The starting design was a 73-residue minibinder modelled against a WD40 repeat domain-containing protein from Streptomyces. All structures and effects on binding described here were computed, not measured.

Target sequence: MAIAEGLNVTMYDTDGVAQWATAPLPTAATDIACAQGGRLLAVALAGHVRCFMPTRREPVAIHIYGGAPDALTLSVDGRWAVCSTHLHSTLLWETHRTAAQPVECEGTSGRHAPAFSESGHRLAVPAERHLSLWAIGPRRPTRLAALPVCASALAWRPADGDILATAGSDHTVRLWRADTQGGRSGYSSLAAWHLTTPATSLAWTGRQLLAVTERGGRVTLLDINPDATRAPRGAGRAD

Starting binder sequence: MKVYMSALLDEIDGKIYITGDVFDSDGKILAKIRNKGKILNALITSPDISAKELFDLLKFVFPDYEINPTIKS

Predicted structure:
Amino acid sequence: MAIAEGLNVTMYDTDGVAQWATAPLPTAATDIACAQGGRLLAVALAGHVRCFMPTRREPVAIHIYGGAPDALTLSVDGRWAVCSTHLHSTLLWETHRTAAQPVECEGTSGRHAPAFSESGHRLAVPAERHLSLWAIGPRRPTRLAALPVCASALAWRPADGDILATAGSDHTVRLWRADTQGGRSGYSSLAAWHLTTPATSLAWTGRQLLAVTERGGRVTLLDINPDATRAPRGAGRAD
Amino acid sequence: MKVYMSALLDEIDGKIYITGDVFDSDGKILAKIRNKGKILNALITSPDISAKELFDLLKFVFPDYEINPTIKS
């Protein structure tokens, strides 16, 4: 677990013993992201991002793309970083290249973080009126789709990013499935559940359970079987 | 004009090797960066960035290095 404390970021083990720390940072960290199972750490600072491996105190990469980065996220493999600000577009860049021109994904609010699929091949970027989906591969990232949801929470189903769960401002949890029919990539609505209170977070447990946390702390588990298209038992849907 | 930078820092036998680029929002390279020990050499490759601008940028990011901007003639 990595914690920002003053001008340092420190990694602790499960017993709360410090295992590694950065050298002192020039400013306090504003955000932290981890990748590669904790082998890569990105730290957002005023004006730039520093990437570290916890085998040394100095950074392995430094990136400046203007403004103050916030909502910093890394792909699982650490190859890609994305950040957003209250005042600027969401920017996506390669962590391991010099002169990598960033991709400007959307104008954004800073309220909702972008999310990579576990494979690293998909990126979901919240925008003011929609959720923008991007393909990440060996070439420059490209926009795949715009989903008609104002998402306040999102979660990719583990592994290949074939299913995305979103919680919308309309109090609806929706599932979106990759549509590969006809050889084109896209996502279409698969299912929806209406909640009595807004969802605050979504999390997958394996590939068939979606945990929905609502305001007030209630947790509902949705049993998802996309191949059978059957609604999960209990919350918000008639059997 | 927005000025961007990306730098990689490799460690080999306890020594740090910095390779980086300073570029604009269109992807044009404005300067190239490498170090020799604690000296950070920055070769300016475009008139669109001044030595002062480059010095100020690099000194903020690399405060423990001596910044040496030079102009490609």

The binder's first strand lay alongside a target strand, with binder M5, A7 and L9 making backbone hydrogen bonds to target I64, I62 and V60, respectively. From the second strand, binder D21 and F23 met the target's T98–Q101 loop. Binder L57, F60 and V61 in the first helix, with F62 just beyond it, covered target H48, I62 and I64.

## Design 1: E11Q/G20Q

E11Q/G20Q was predicted to weaken binding greatly. Binder E11 had formed a salt bridge with target R56, while G20, in the second strand, grazed target T98. The variant could not be placed reliably. Either the lost charge or the bulk added in place of glycine may have been responsible.

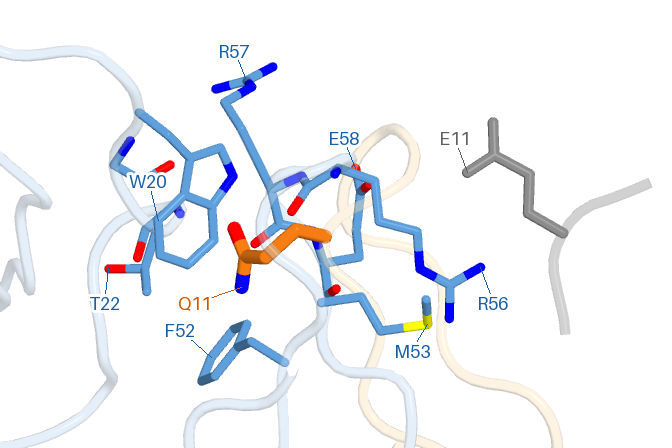
E11Q overlaid on the earlier pose near target R56, R57 and E58, with the old side chain gray, the new one orange and target residues blue. The close-ups each come from a single predicted structure, whose polar contacts are dashed; the text goes by what most predictions agree on, which may be fewer bonds.

## Design 2: M5H/L8Q

With M5H/L8Q, predicted affinity was far lower. Binder M5 had rested against target I62 and I64, and binder L8 against target H96 and T98. No dependable binding arrangement remained, suggesting that at least one of these first-strand sites needed its hydrophobic side chain.

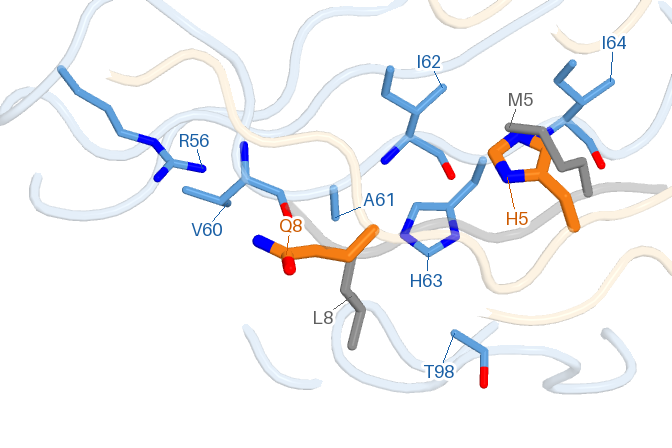
M5H/L8Q overlaid on the earlier pose, with target I62, H63, I64 and T98.

## Design 3: L9V/D10L

L9V/D10L lowered predicted affinity. Binder L9 had spanned target P59 through I62, whereas its strand neighbour D10 only brushed target R56. The variant's placement was uncertain. Valine may have been too short to cover that stretch, but its effect could not be separated from that of losing aspartate.

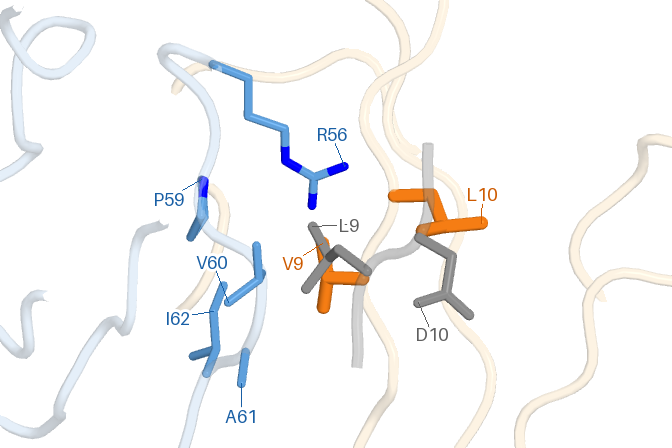
L9V/D10L overlaid on the earlier pose, beside target R56 and P59–I62.

## Design 4: D10S/F62M

Predicted affinity for D10S/F62M was much lower. Binder F62 had leaned on target I62, and binder D10 had marginal contact with target R56. No convincing complex emerged, and the cause could have been loss of the aromatic ring, the negative charge or both.

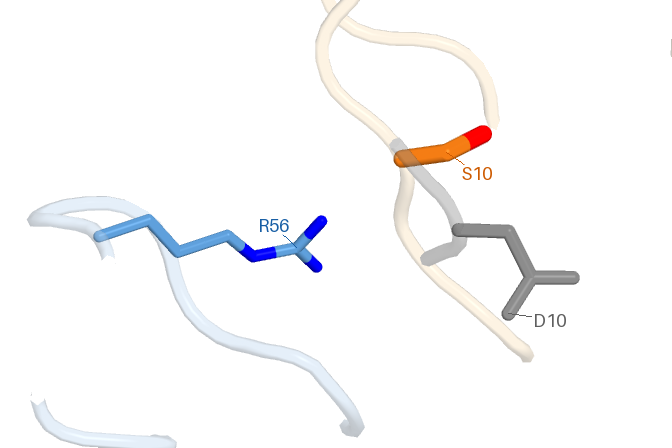
D10S overlaid on the earlier pose, next to target R56.

## Design 5: A7G/D24E

A7G/D24E was predicted to weaken binding sharply. Binder A7 had paired with the backbone of target I62, while D24, in the second strand, had no persistent target contact. The variant found no well-defined position, possibly because flexible glycine loosened the pairing strand, although neither mutation was tested alone.

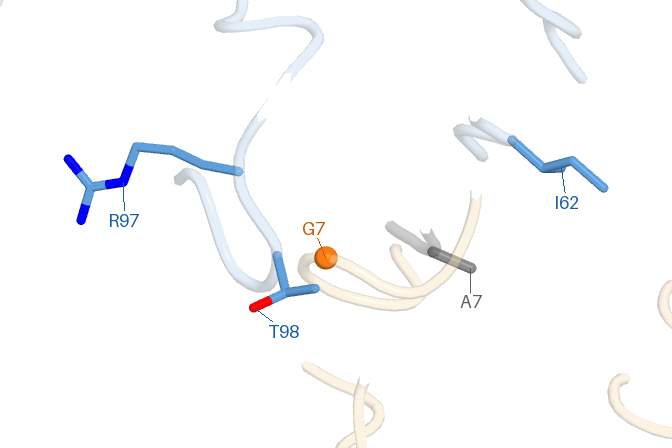
A7G overlaid on the earlier pose, with target I62, R97 and T98.

## Design 6: S6P

S6P gave a far lower predicted affinity. Binder S6 had hydrogen-bonded to target H63 and Y65 and touched T98; afterwards, the binder could not be positioned with confidence. Proline lacks both the hydroxyl and a backbone NH, and its ring probably distorted the first strand.

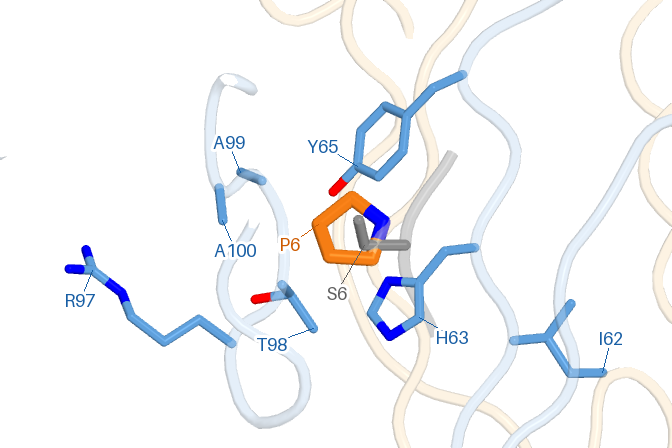
S6P overlaid on the earlier pose, among target H63, Y65 and T98.

## Design 7: S25H/V61S

S25H/V61S left predicted affinity about the same. The binder's loop residue 25 and helix residue 61 kept their hydrogen bonds to target Q101 and R50, respectively, both made through the binder backbone. Serine gave up valine's packing against target I62 and I64, while binder F23 gained contact with target P102. The starting design remained the incumbent, the best so far.

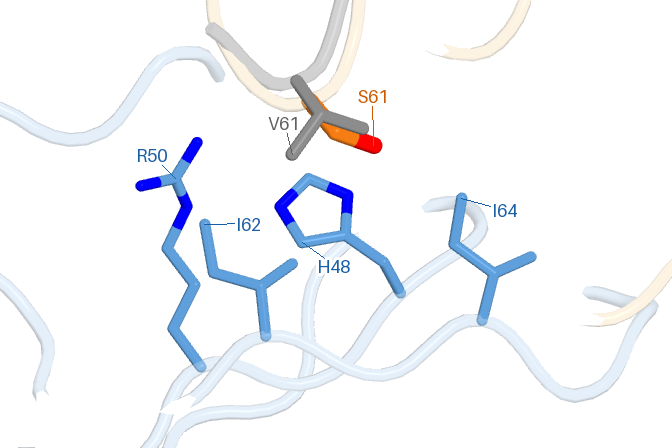
V61S with target H48, R50, I62 and I64.

## Design 8: V61A

V61A was predicted to strengthen binding, and this design became the incumbent. Alanine kept the backbone hydrogen bond to target R50 but lost the packing against target I62 and I64. Elsewhere, binder K2 gained a salt bridge to target E104. Alanine favors helices more than valine or serine does, which may explain the gain better than the local contacts did.

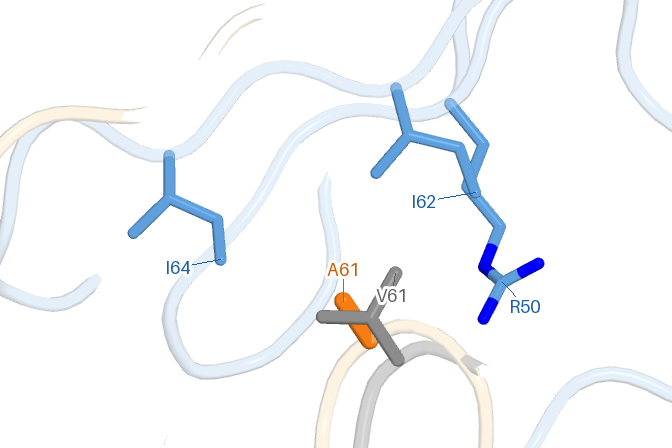
V61A with target R50, I62 and I64.

## Design 9: V3P

Adding V3P made no appreciable difference to predicted affinity. Binder V3, early in the first strand, had skimmed target I64, and proline made no lasting contact. The salt bridge between binder K2 and target E104 disappeared, suggesting that it had contributed little.

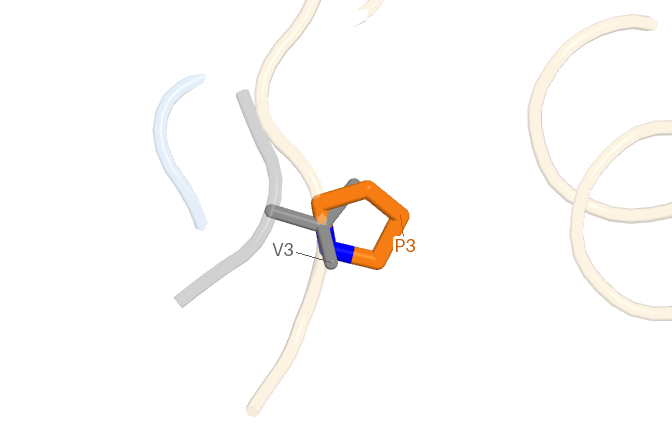
V3P, with no target residue near enough to be drawn.

## Design 10: E11A

With E11A, predicted affinity fell far below the incumbent's. Alanine removed the side chain that had lain against target R56 and paired with its charge, and no reliable complex was obtained. Glutamate's length, its charge or both apparently mattered.

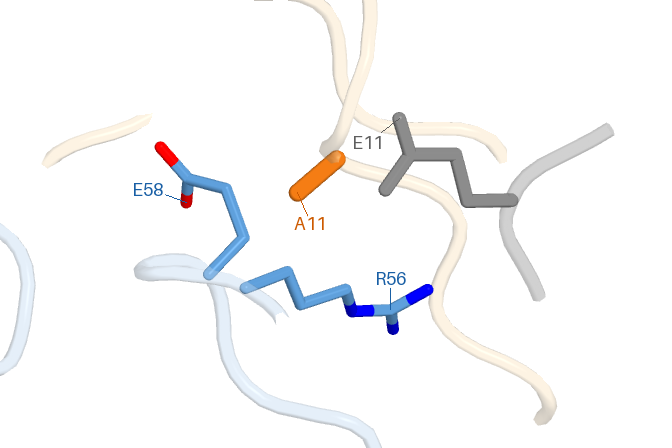
E11A overlaid on the earlier pose, near target R56 and E58.

## Design 11: D10I

D10I was predicted to weaken binding severely. Binder D10 had hardly reached target R56, yet the variant had no trustworthy placement. The contacts did not explain this result, though it suggested that replacing D10 could also have harmed designs 3 and 4.

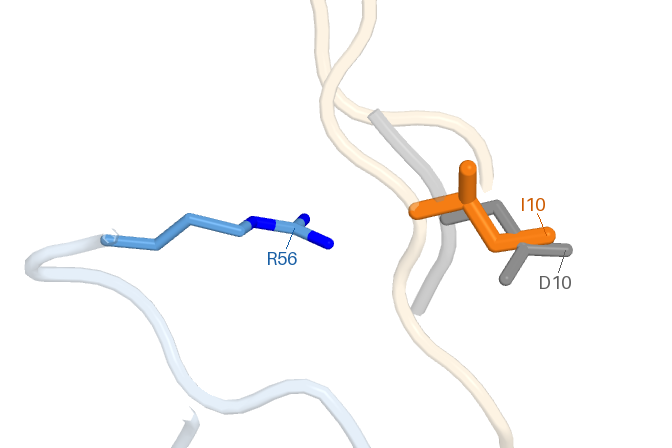
D10I beside target R56.

## Design 12: K36E/F60M

Predicted affinity was higher with K36E/F60M, and both mutations joined V61A in the incumbent. Binder F60 had covered target A46, G47 and H48; the more flexible methionine lay against G47 and I64. Binder position 36, in the third strand, had no stable target contact before or after. Binder I16 and A61 gained contacts with target E58 and H48, respectively.

A better-seated helix is plausible, but neither mutation could be credited alone. Binder E11 also lost its salt bridge to target R56, so that bridge probably did not fully account for glutamate's importance.

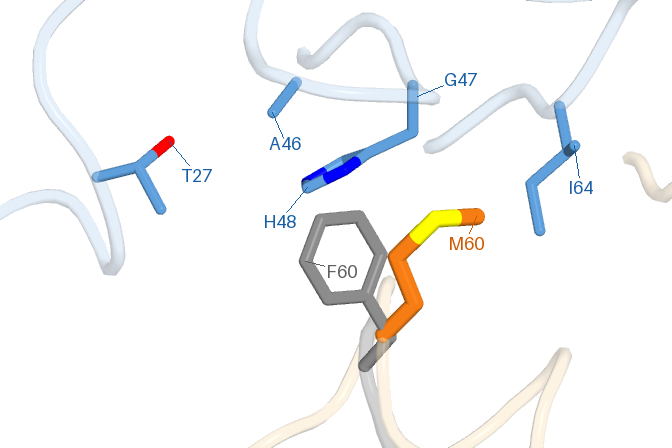
F60M with target A46, G47, H48 and I64.

## Design 13: D21A/D26T

D21A/D26T roughly matched the incumbent in predicted affinity. At binder position 21, alanine lost the hydrogen bond to target T98 but still touched A99, while binder loop residue 26 stayed at the fringe of target Q101. Binder E11 regained its salt bridge to target R56, and binder I16 lost contact with target E58. The T98 bond seemed either dispensable or compensated.

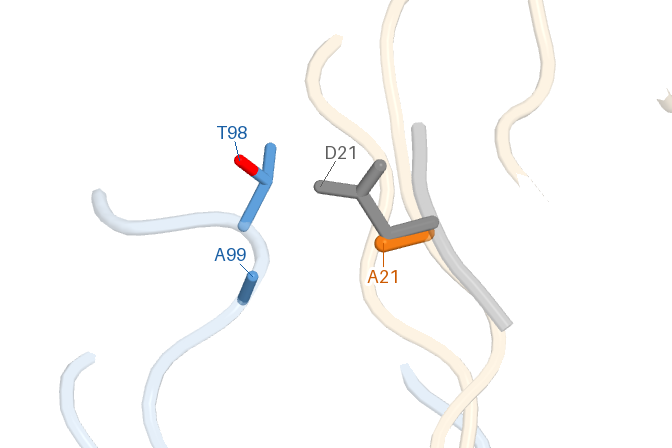
D21A beside target T98 and A99.

## Design 14: K2R

K2R was predicted neither to strengthen nor to weaken binding noticeably. Binder K2 had only grazed target S89 and E104, and arginine grazed E104 alone, consistent with a peripheral site that accepted either positive side chain.

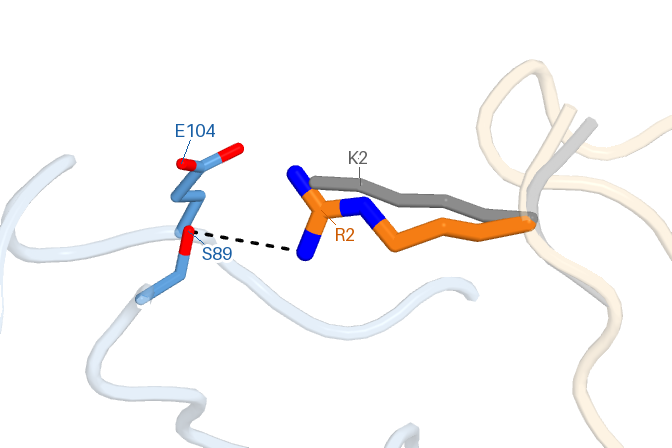
K2R near target S89 and E104.

## Design 15: S6T

After S6T, predicted affinity was essentially unchanged. Threonine preserved serine's hydrogen bond to target H63 and contact with T98, and added a bond to target Y65 that the incumbent lacked. Either small hydroxyl-bearing residue appeared to suit this strand position.

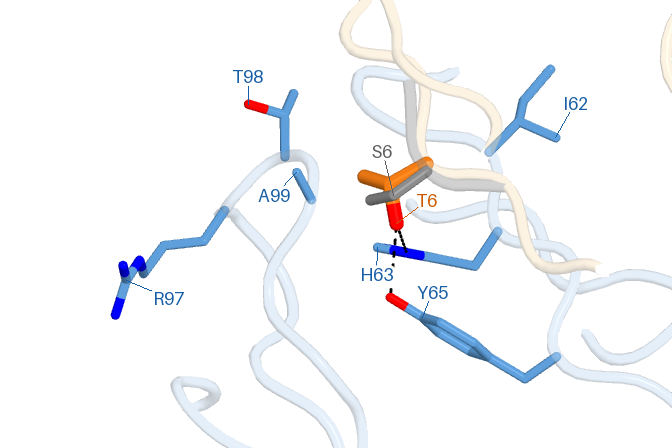
S6T among target H63, Y65 and T98.

## Design 16: M60L

M60L held predicted affinity at about the same level. Leucine retained methionine's contact with target G47 but not with I64, so reaching I64 from this helix position seemed unnecessary.

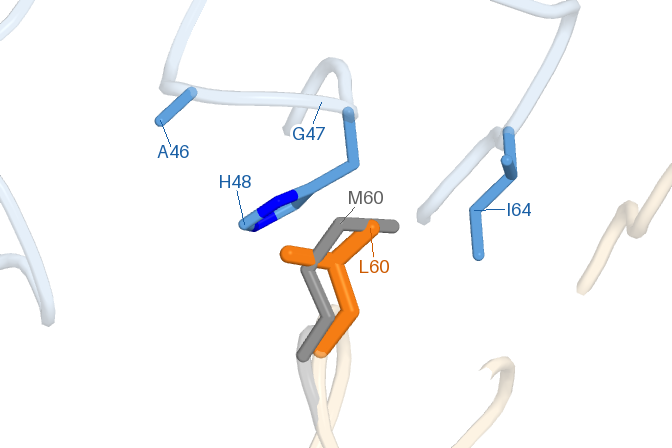
M60L with target A46, G47, H48 and I64.

## Design 17: I16V

Predicted affinity with I16V was similar to the incumbent's. The shorter second-strand side chain largely withdrew from target E58. Target R56 gained a salt bridge to binder D10 and lost its packing with binder E11, changes that may have been minor or offsetting. Design 12 remained the incumbent.

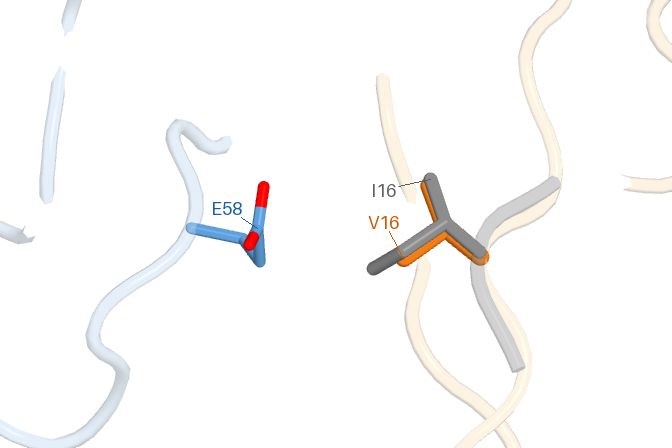
I16V beside target E58.

## Design 18: D21N

D21N was predicted to strengthen binding and was carried forward. Aspartate had hydrogen-bonded to target T98 and touched A99, whereas asparagine bonded to the A99 backbone. Binder Y4 gained a hydrogen bond to target E104, binder M5 met target H63, and binder S6 shifted its packing from target T98 to A99. Binder I16 and F23 lost contact with target E58 and A99, respectively.

Alanine at position 21, tested alongside D26T, had brought no gain, so this target loop may prefer a neutral partner that can still form side-chain hydrogen bonds.

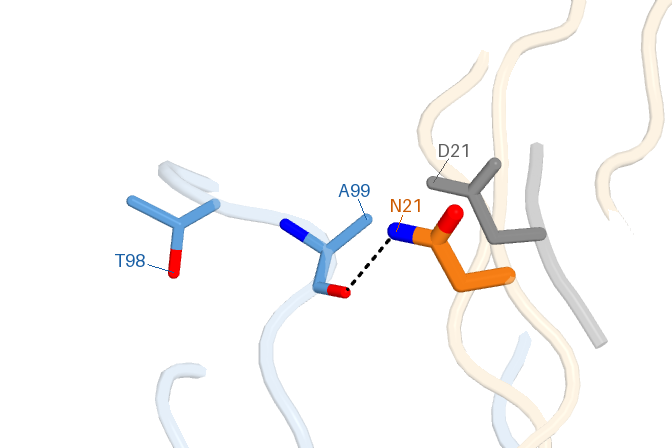
D21N beside target T98 and A99.

## The final design and the target's preferences

Design 18 was the best overall. It carried D21N/K36E/F60M/V61A, had a confidently modelled interface, and its predicted affinity was far higher than that of the starting design.

Final binder sequence: MKVYMSALLDEIDGKIYITGNVFDSDGKILAKIRNEGKILNALITSPDISAKELFDLLKMAFPDYEINPTIKS

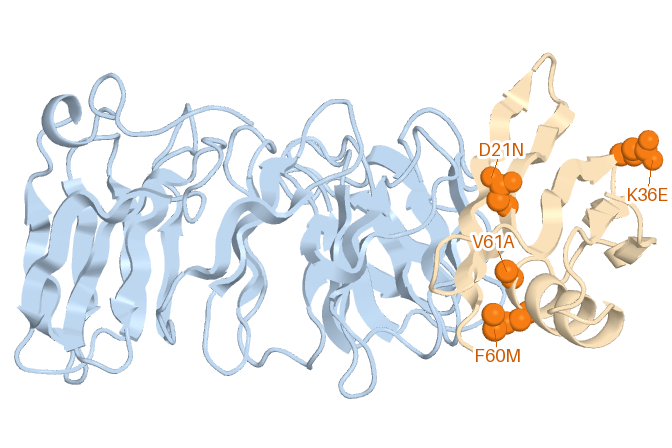
The whole final complex, with the target pale blue, the binder pale orange and side chains that differ from the start as orange spheres.

The predictions favored a regular first strand, paired through binder positions 5, 7 and 9 with target V60–I64. That strand carried hydrophobic M5, L8 and L9, alanine at 7, and serine or threonine at 6 to bond with target H63. It also retained acidic D10 and E11 near target R56, although the contacts did not fully explain their value. Binder Y4 and F23, neither of them varied, supplied aromatic packing around target Y65 and A100–P102.

Beyond that strand, the predictions favored asparagine at binder position 21, facing target A99, and a helix with methionine or leucine at 60 and alanine at 61, over target G47, H48 and I64. The clearest changes to avoid were S6P, D10I and E11A. Polar residues at binder positions 5 and 8, glycine at 7, valine at 9, glutamine at 20 and methionine at 62 were also suspect, but each lowered predicted affinity as part of a double mutation and was never tested alone.